The target is a cytoplasmic protein from Moraxella, or possibly one domain of it.

Target sequence: MKSYPIFELKALHGLCTNHRNLLKKYQQCACFHCLTYFDYSDIQKEDWIDNNDTALCPYCGIDAVLPNDFNNLIEENLLKTMQKYFFS

Starting nanobody, numbered sequentially along its chain: QVQLVESGGGLVQAGDSLRLSCAASGRTDSINAMAWFRQAPGKEREFVAAIIWKYGVTYYADSVRGRFTISKDNAKNTVNLRMNSLKSEDTAIYYCAATVSLYRREPNPGTGEVYWGQGTQVTVSS

A model of the two together, with the target as the first chain:
């Protein structure tokens, strides 16, 4: 099983704030707190913070939302690794 | 496989600036992240800064935040470290690192290997 170095996880964490343009660009989203995949359109008006630039997960309410690009870089193992590192 | 070559090290005085570069060659299309580490005499290698290649997001050690800037040049497969306001505590061998994808369709994909350069010496005198 392959792992992610901590410095890479910490850098990737930067994708969960001030990311509205990226979320809109890719349309697909994932939360590394509750491991739910969802569409940009699922994010409601009240779920935006930081001057409407950071999304809260519409399913768990945590600011752990990542863009899920068409290359599937944000994949299930990465999400689980980030969940474990940042929330356990 | 990826090969990394650092350049730009040297002897400078406290308060000076330096720019380090790290050129990547080989299977560079599989690079996920690049980073700088450093190792001072008698100390363990420590993290300095990282950048995620695809997205450009960065992360810095607290000791360098605000003074150092990591950046990338996609056209040259190069990562740079601009070091401002250098202190004697910044004296170290600086190592470039790259993480690469060992992409195959696997149940648990991730970063496969970390590649290291040979290092470049930075010495900051008072």
């Amino acid at each position: 099983m392959k792992s992610y170095p901590i410095f890479e996880l910490k850098a990737l964490h930067g994708l969960c704030t001030n990311h509205r343009n990226l979320l809109k660009k890719y349309q697909q989203c994932a939360c590394f707190h509750c491991l739910t995949y969802f569409d940009y359109s699922d994010i409601q008006k009240e779920d935006w913070i930081d001057n409407n630039d950071t999304a809260l997960c519409p399913y768990c309410g945590i600011d752990a939302v990542l863009p899920n690009d068409f290359n599937n870089l944000i994949e299930e193992n990465l999400l689980k690794t980030m969940q474990k590192y940042f929330f356990s | 496989q990826v090969q990394l070559v650092e350049s730009g090290g040297g002897l400078v005085q406290a308060g000076d600036s330096l720019r380090l570069s790290c050129a990547a060659s080989g299977r560079t299309d599989s690079i996920n992240a690049m980073a700088w580490f450093r190792q001072a005499p008698g100390k363990e290698r420590e993290f300095v800064a990282a950048i995620i290649w695809k997205y450009g997001v960065t992360y810095y050690a607290d000791s360098v935040r605000g003074r150092f800037t990591i950046s990338k040049d996609n056209a040259k497969n190069t990562v740079n470290l601009r070091m401002n306001s250098l202190k004697s505590e910044d004296t170290a061998i600086y190592y470039c690192a790259a993480t690469v994808s060992l992409y195959r369709r696997e149940p648990n994909p991730g970063t496969g290997e970390v590649y290291w350069g040979q290092g470049t010496q930075v010495t900051v005198s008072s």

All structures and binding effects described here are computed, and none has been measured.

## Mutant 1: position 59

The first mutant has alanine in place of Tyr59, a CDR2 residue that rests against Lys10 and Ala11 on a target helix. Predicted affinity falls sharply, and the starting sequence remains the working design. No reliable complex emerges, probably because a methyl group cannot cover the surface that the ring does.

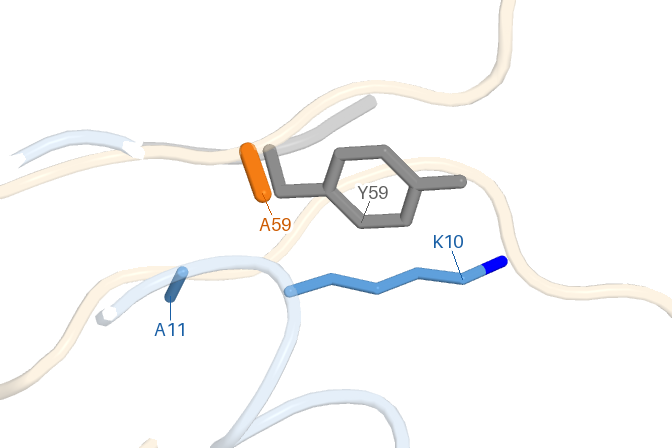
Alanine in place of Tyr59 near target Lys10 and Ala11, with the old side chain gray, the new one orange and target residues blue. The close-ups each come from a single predicted structure, whose polar contacts are dashed; the discussion ignores those that don't recur across predictions.

## Mutant 2: positions 99 and 111

Two changes fall in CDR3: valine in place of Thr99 and phenylalanine in place of Thr111. Both threonines hydrogen-bond to target Glu8, while Thr99 also touches target Phe7 and Thr111 touches target Pro5. The predicted effect is strongly negative, and both threonines stay. The binding mode becomes uncertain. Stripping two hydroxyls from around a carboxylate is a plausible cause, although the changes cannot be judged separately.

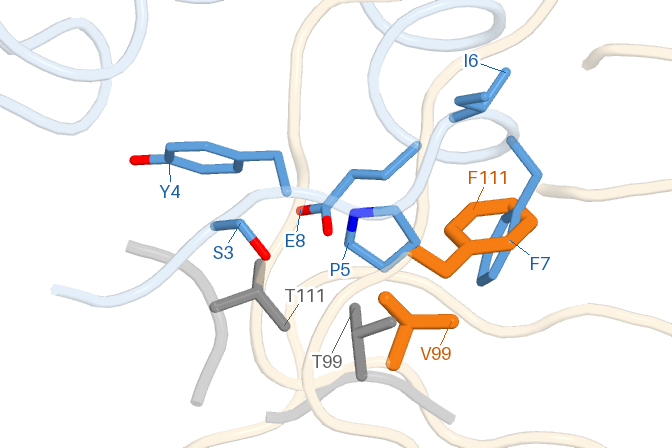
Valine at 99 and phenylalanine at 111, laid onto the earlier pose near target Pro5, Phe7 and Glu8.

## Mutant 3: position 112

Arginine goes in place of Gly112, a CDR3 residue that only grazes target Lys2. Predicted affinity is essentially unchanged, so glycine stays. The arginine lies against target Tyr4 and Pro5 and forms a salt bridge with Glu8. These gains may be offset nearby: binder Leu102 leaves target Lys2, Thr111 leaves target Pro5, and Pro109 loses its backbone hydrogen bond to target Tyr4.

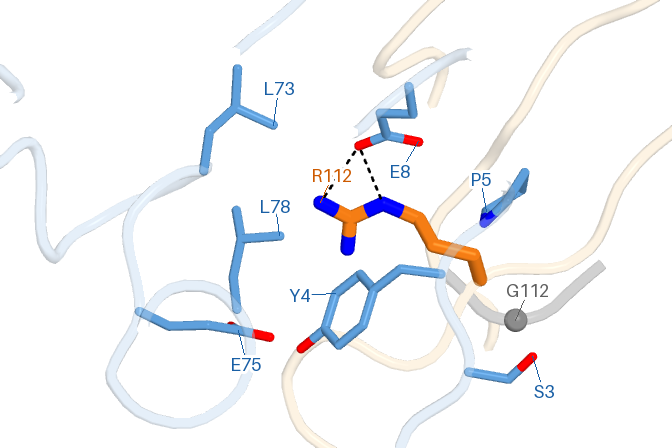
Arginine in place of Gly112, with target Tyr4, Pro5, Glu8 and Glu75.

## Mutant 4: positions 55 and 59

This mutant has phenylalanine in place of Tyr55 and arginine in place of Tyr59. In CDR2, Tyr55 meets target Leu15, Tyr26 and Leu73, and Tyr59 covers target Lys10 and Ala11. The pair is predicted to destabilize the complex severely and is dropped. The model finds no dependable arrangement. Arginine would trade an aromatic face for a positive charge beside target Lys10, but this mutant alone cannot assign the blame.

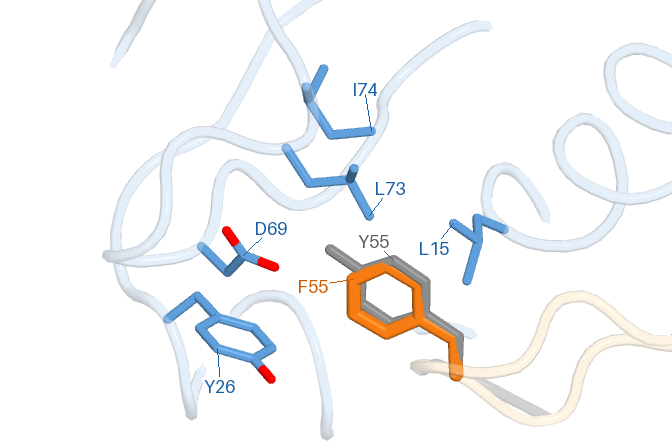
Phenylalanine in place of Tyr55, laid onto the earlier pose near target Leu15, Tyr26 and Leu73.

## Mutant 5: positions 52 and 111

Here serine stands in place of Ile52, which contacts target Ala11 and Leu12 from CDR2. Asparagine stands in place of Thr111, which touches target Pro5 and hydrogen-bonds to Glu8. Predicted affinity is far lower, and neither change is kept. The nanobody has no well-defined placement. Serine may leave a nonpolar patch uncovered, and asparagine may fit poorly beside target Glu8.

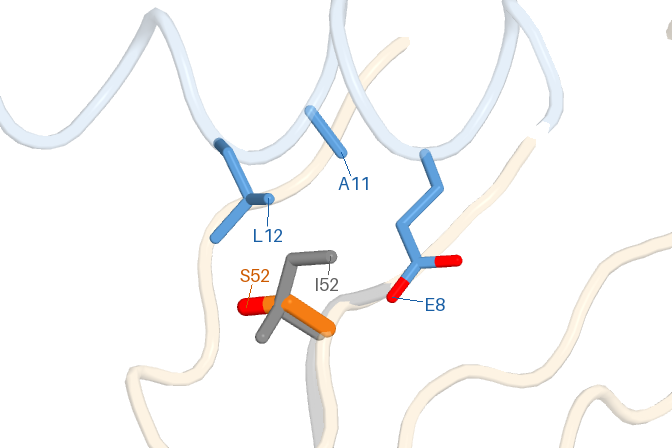
Serine in place of Ile52, laid onto the earlier pose near target Glu8, Ala11 and Leu12.

## Mutant 6: positions 109 and 112

The changes are asparagine in place of Pro109 and tyrosine in place of Gly112. Pro109, in CDR3, touches target Glu75 and makes backbone hydrogen bonds to Tyr4 and Asn77, whereas Gly112 just brushes target Lys2. The predicted effect is negative, leaving the working design as it is. Tyr112 reaches target Tyr4 and Pro5, but Asn109 makes no lasting contact. Binder Thr111 lets go of target Pro5 and Glu8, and Leu102 of target Lys2. Losing proline's rigidity or adding a bulky ring could each unsettle the loop.

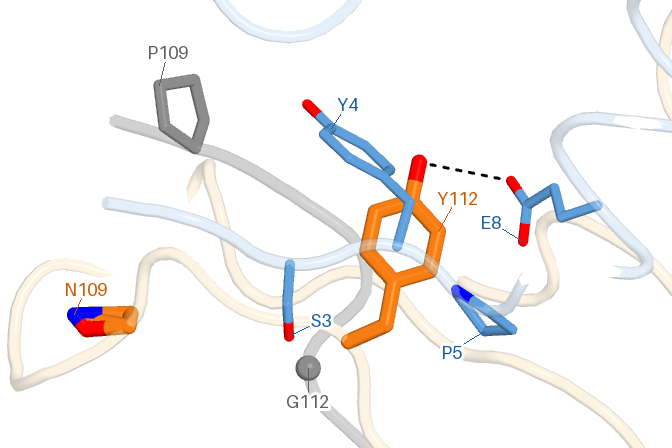
Asparagine at 109 and tyrosine at 112 near target Tyr4, Pro5 and Glu8, with the old binder laid onto the new pose.

## Mutant 7: position 35

Valine is tried in place of Ala35 in CDR1. The alanine borders target Phe7, as do binder Phe37, Phe47, Ala50 and Thr99. Predicted affinity falls steeply, so alanine is retained. No convincing complex forms in the model, which suggests that the extra methyl groups take up room the target's ring needs.

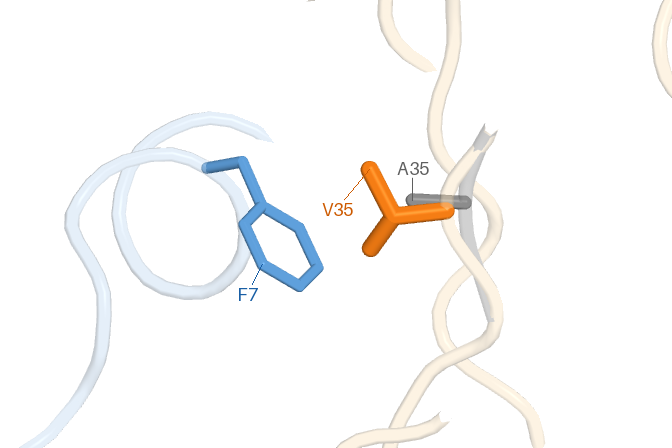
Valine in place of Ala35, laid onto the earlier pose beside target Phe7.

## Mutant 8: position 59

This time asparagine goes in place of Tyr59, the ring over target Lys10 and Ala11. The change is predicted to destabilize the complex greatly and is discarded. The binding mode is again unresolved. A short polar amide, like alanine, probably cannot replace a broad aromatic face against this helix.

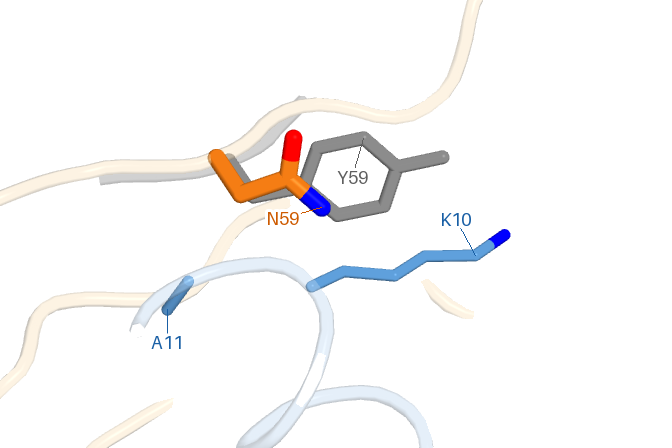
Asparagine in place of Tyr59, near target Lys10 and Ala11.

## Mutant 9: positions 59 and 112

Phenylalanine in place of Tyr59 is combined with arginine in place of Gly112. The old residues touch target Lys10 and Ala11 and, faintly, target Lys2, respectively. Predicted affinity rises, and this mutant becomes the working design.

Phe59 preserves both contacts, so the hydroxyl appears dispensable. Arg112 lies along target Tyr4 and Pro5, forms salt bridges with Glu8 and Glu75, and makes a backbone hydrogen bond with Ser3. Binder Tyr55 gains a hydrogen bond to the backbone of target Pro67, while the CDR3 losses of mutant 3 recur. Since arginine alone is neutral, the gain may come from phenylalanine or from the combination.

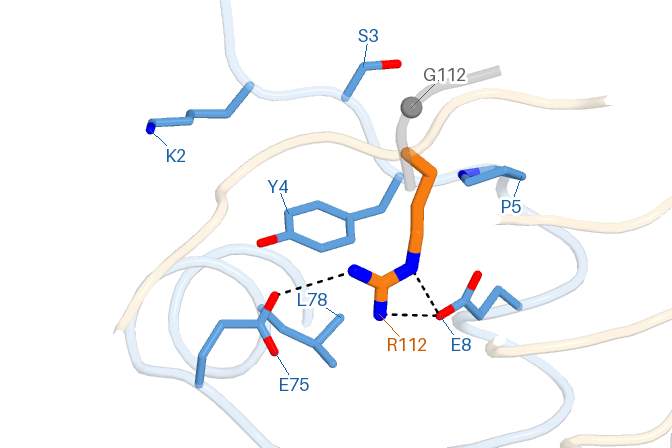
Arginine in place of Gly112, with target Ser3, Tyr4, Pro5, Glu8 and Glu75.

## Mutant 10: position 54

Serine goes in place of Lys54, a CDR2 residue that touches target Tyr26 and Leu73 and forms a salt bridge with Asp69. The predicted effect is positive, and serine joins the working design. It only skims target Tyr26 and Leu73, and the salt bridge is gone. Binder Asn108 also loses target Asn77, and Arg112 its bond to target Ser3. The contacts do not explain the gain, though burying and immobilizing a lysine may cost more than its ion pair returns.

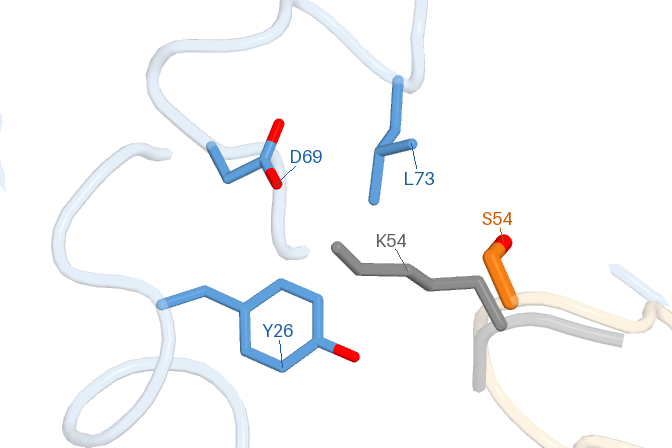
Serine in place of Lys54, near target Tyr26, Asp69 and Leu73.

## Mutant 11: position 55

Phenylalanine in place of Tyr55 is now tried alone. The tyrosine sits among target Leu12, Leu15, Tyr26, Pro67 and Leu73 and hydrogen-bonds to the Pro67 backbone. Predicted affinity holds about level, and tyrosine stays. Phenylalanine gives up that bond and target Leu12 but adds contact with Asn68 and Asp69, while binder Arg112 regains its bond to target Ser3. The ring seems to matter more than the hydroxyl, which points to Arg59 as the likelier liability in mutant 4.

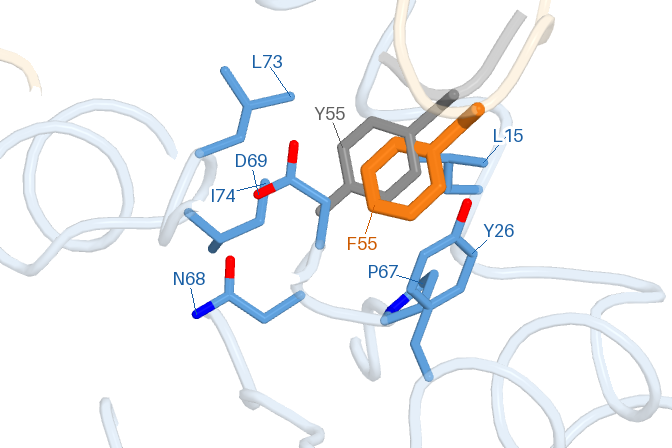
Phenylalanine in place of Tyr55, among target Leu15, Tyr26, Pro67, Asn68, Asp69 and Leu73.

## Mutant 12: position 99

The change is lysine in place of Thr99, which touches target Phe7 and hydrogen-bonds to Glu8. Predicted affinity is much lower, and lysine is not adopted. The model cannot place the nanobody reliably. Although its charge complements target Glu8, lysine is probably too long for the space beside Phe7.

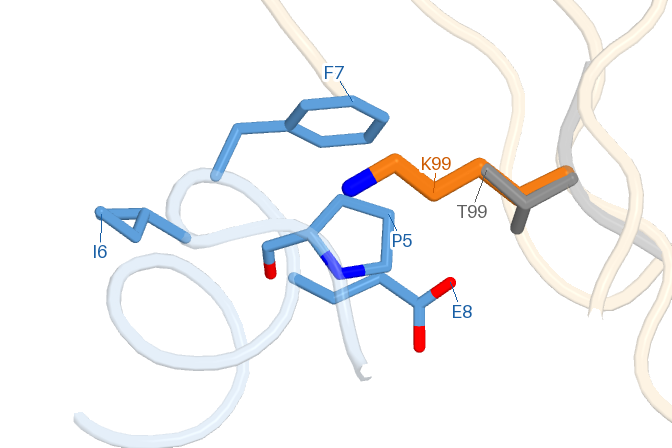
Lysine in place of Thr99, laid onto the earlier pose near target Pro5, Phe7 and Glu8.

## Mutant 13: position 58

This mutant carries asparagine in place of Thr58, a CDR2 residue without persistent target contact. Predicted affinity falls, so threonine remains. Asparagine makes no lasting contact either, leaving the loss unexplained. An indirect effect on the binder's neighboring Val57 and Phe59 is possible.

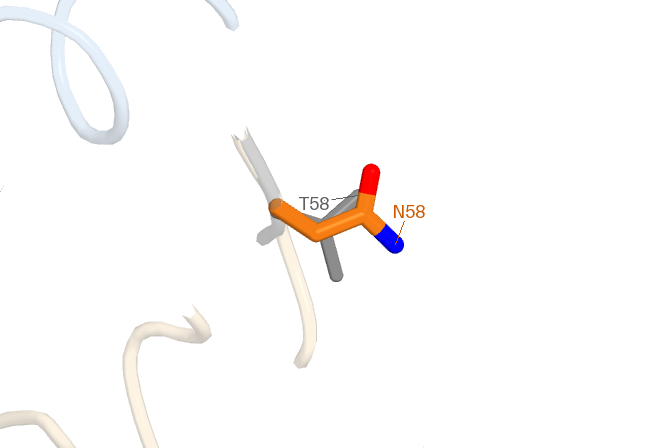
Asparagine in place of Thr58, with no target residue close enough to be drawn.

## Mutant 14: positions 99 and 111

Asparagine in place of Thr99 accompanies aspartate in place of Thr111. Thr99 engages target Phe7 and Glu8, while Thr111 now only brushes target Lys2 and Tyr4. Together they are predicted to destabilize the complex strongly, and both are set aside. Asn99 keeps the hydrogen bond to target Glu8 but exchanges Phe7 for Pro5, which binder Val114 also reaches. Asp111 finds no stable partner. Either the lost Phe7 contact or an added negative charge near the target's glutamates could be responsible.

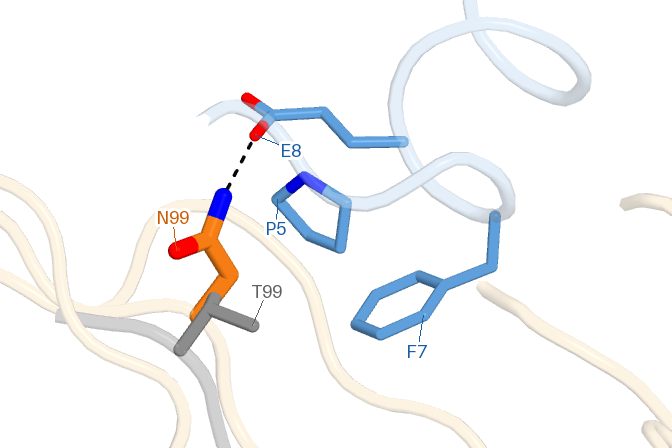
Asparagine in place of Thr99, near target Pro5, Phe7 and Glu8.

## Mutant 15: positions 35 and 113

The mutant has asparagine in place of Ala35, beside target Phe7, and aspartate in place of Glu113, a CDR3 residue with no regular target contact. The predicted effect is heavily negative, and the working design stands. No trustworthy complex results. As with valine, crowding at position 35 is a likely cause, though Asp113 may contribute.

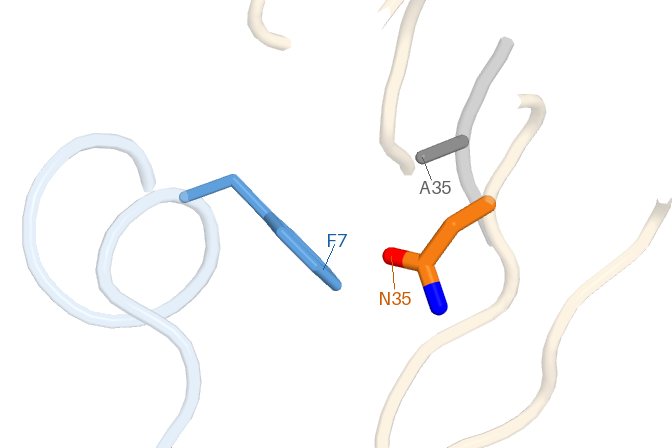
Asparagine in place of Ala35, beside target Phe7.

## Mutant 16: position 99

Isoleucine goes in place of Thr99, the neighbor of target Phe7 and hydrogen-bond partner of Glu8. Predicted affinity falls a long way, and the change is dropped. Isoleucine touches target Pro5 and Phe7 but cannot bond to Glu8, and binder Val57 loses target Gly14. Extra nonpolar bulk appears to be a poor substitute for the hydroxyl.

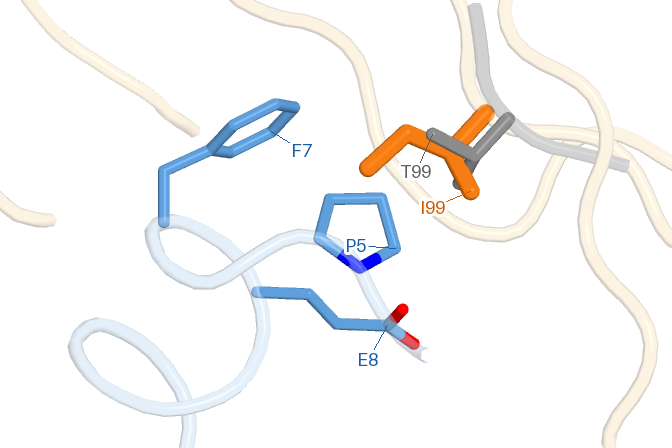
Isoleucine in place of Thr99, near target Pro5, Phe7 and Glu8.

## Mutant 17: positions 52 and 112

Tyrosine in place of Ile52 is paired with isoleucine in place of Arg112. Ile52 contacts target Glu8, Ala11 and Leu12, and Arg112 lies against target Tyr4 and Pro5 while forming a salt bridge with Glu8. Predicted affinity is far lower, so neither is carried forward. Tyr52 loses target Ala11, and Ile112 retains only target Tyr4, although binder Thr99 picks up target Pro5. A ring too large for the helix surface and the missing salt bridge are both plausible causes.

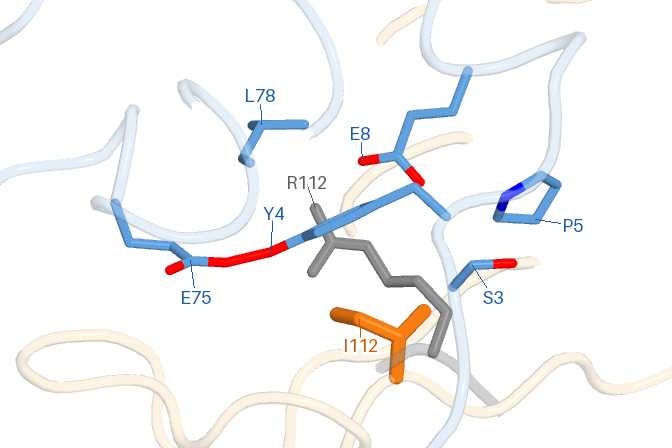
Isoleucine in place of Arg112, near target Tyr4, Pro5, Glu8 and Glu75.

## Mutant 18: position 99

Serine is tried in place of Thr99, which meets target Phe7 and hydrogen-bonds to Glu8. The change is predicted to stabilize the complex and enters the working design. Serine keeps both interactions, and binder Val114 gains contact with target Pro5. Shedding a methyl group while keeping the hydroxyl may ease a tight fit, consistent with the poor showing of every mutant with a larger or nonpolar residue here.

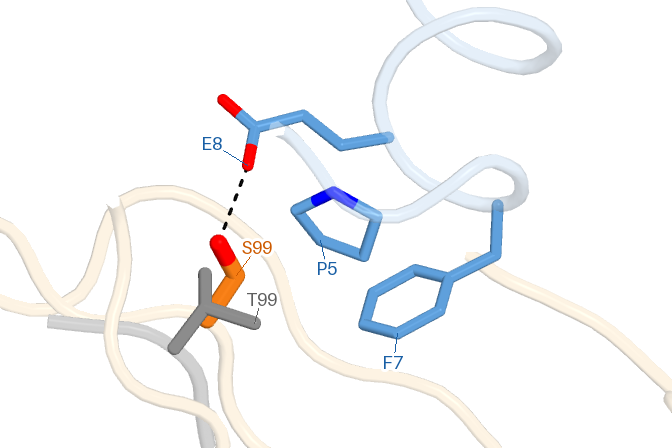
Serine in place of Thr99, near target Pro5, Phe7 and Glu8.

## What the target favors

Mutant 18 is the best design overall. It differs from the start by Ser54, Phe59, Ser99 and Arg112, its predicted affinity is much higher, and its interface is modelled with confidence.

Final sequence: QVQLVESGGGLVQAGDSLRLSCAASGRTDSINAMAWFRQAPGKEREFVAAIIWSYGVTFYADSVRGRFTISKDNAKNTVNLRMNSLKSEDTAIYYCAASVSLYRREPNPGTREVYWGQGTQVTVSS

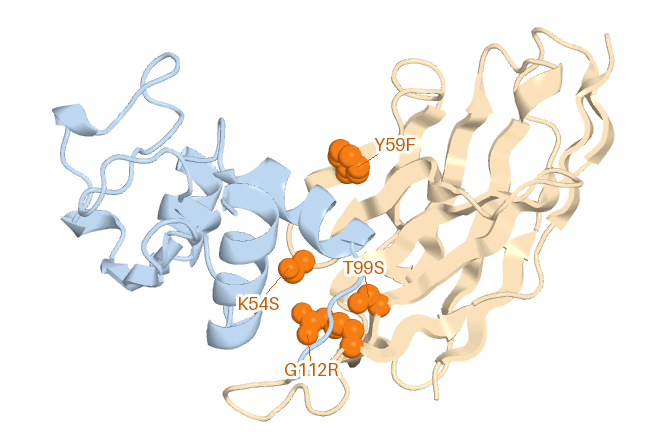
The final complex, with the target pale blue, the binder pale orange and the side chains that differ from the start as orange spheres.

The predictions favor a roomy nonpolar pocket for target Phe7, built from binder Ala35, Phe37, Phe47 and Ala50. Beside it, position 99 does best with a small hydroxyl side chain for target Glu8. Binder Arg112 also pairs with that glutamate and covers target Tyr4 and Pro5, though it brings no predicted gain alone.

Along the target's helix, the models favor an aromatic ring at binder position 59 over Lys10 and Ala11, with binder Ile52 and Val57 covering the stretch from Ala11 to Leu15. Either tyrosine or phenylalanine at 55 suits the patch around target Leu15, Tyr26 and Leu73. Serine is preferred to lysine at 54, and in the final model it hydrogen-bonds to target Asp69.

The predictions argue against enlarging position 35, placing long or purely nonpolar side chains at 99, and removing the ring at 59. Replacing binder Thr58 with asparagine is also unfavorable. Ile52, Pro109 and Thr111 are prudently left alone, although they are altered only alongside other changes.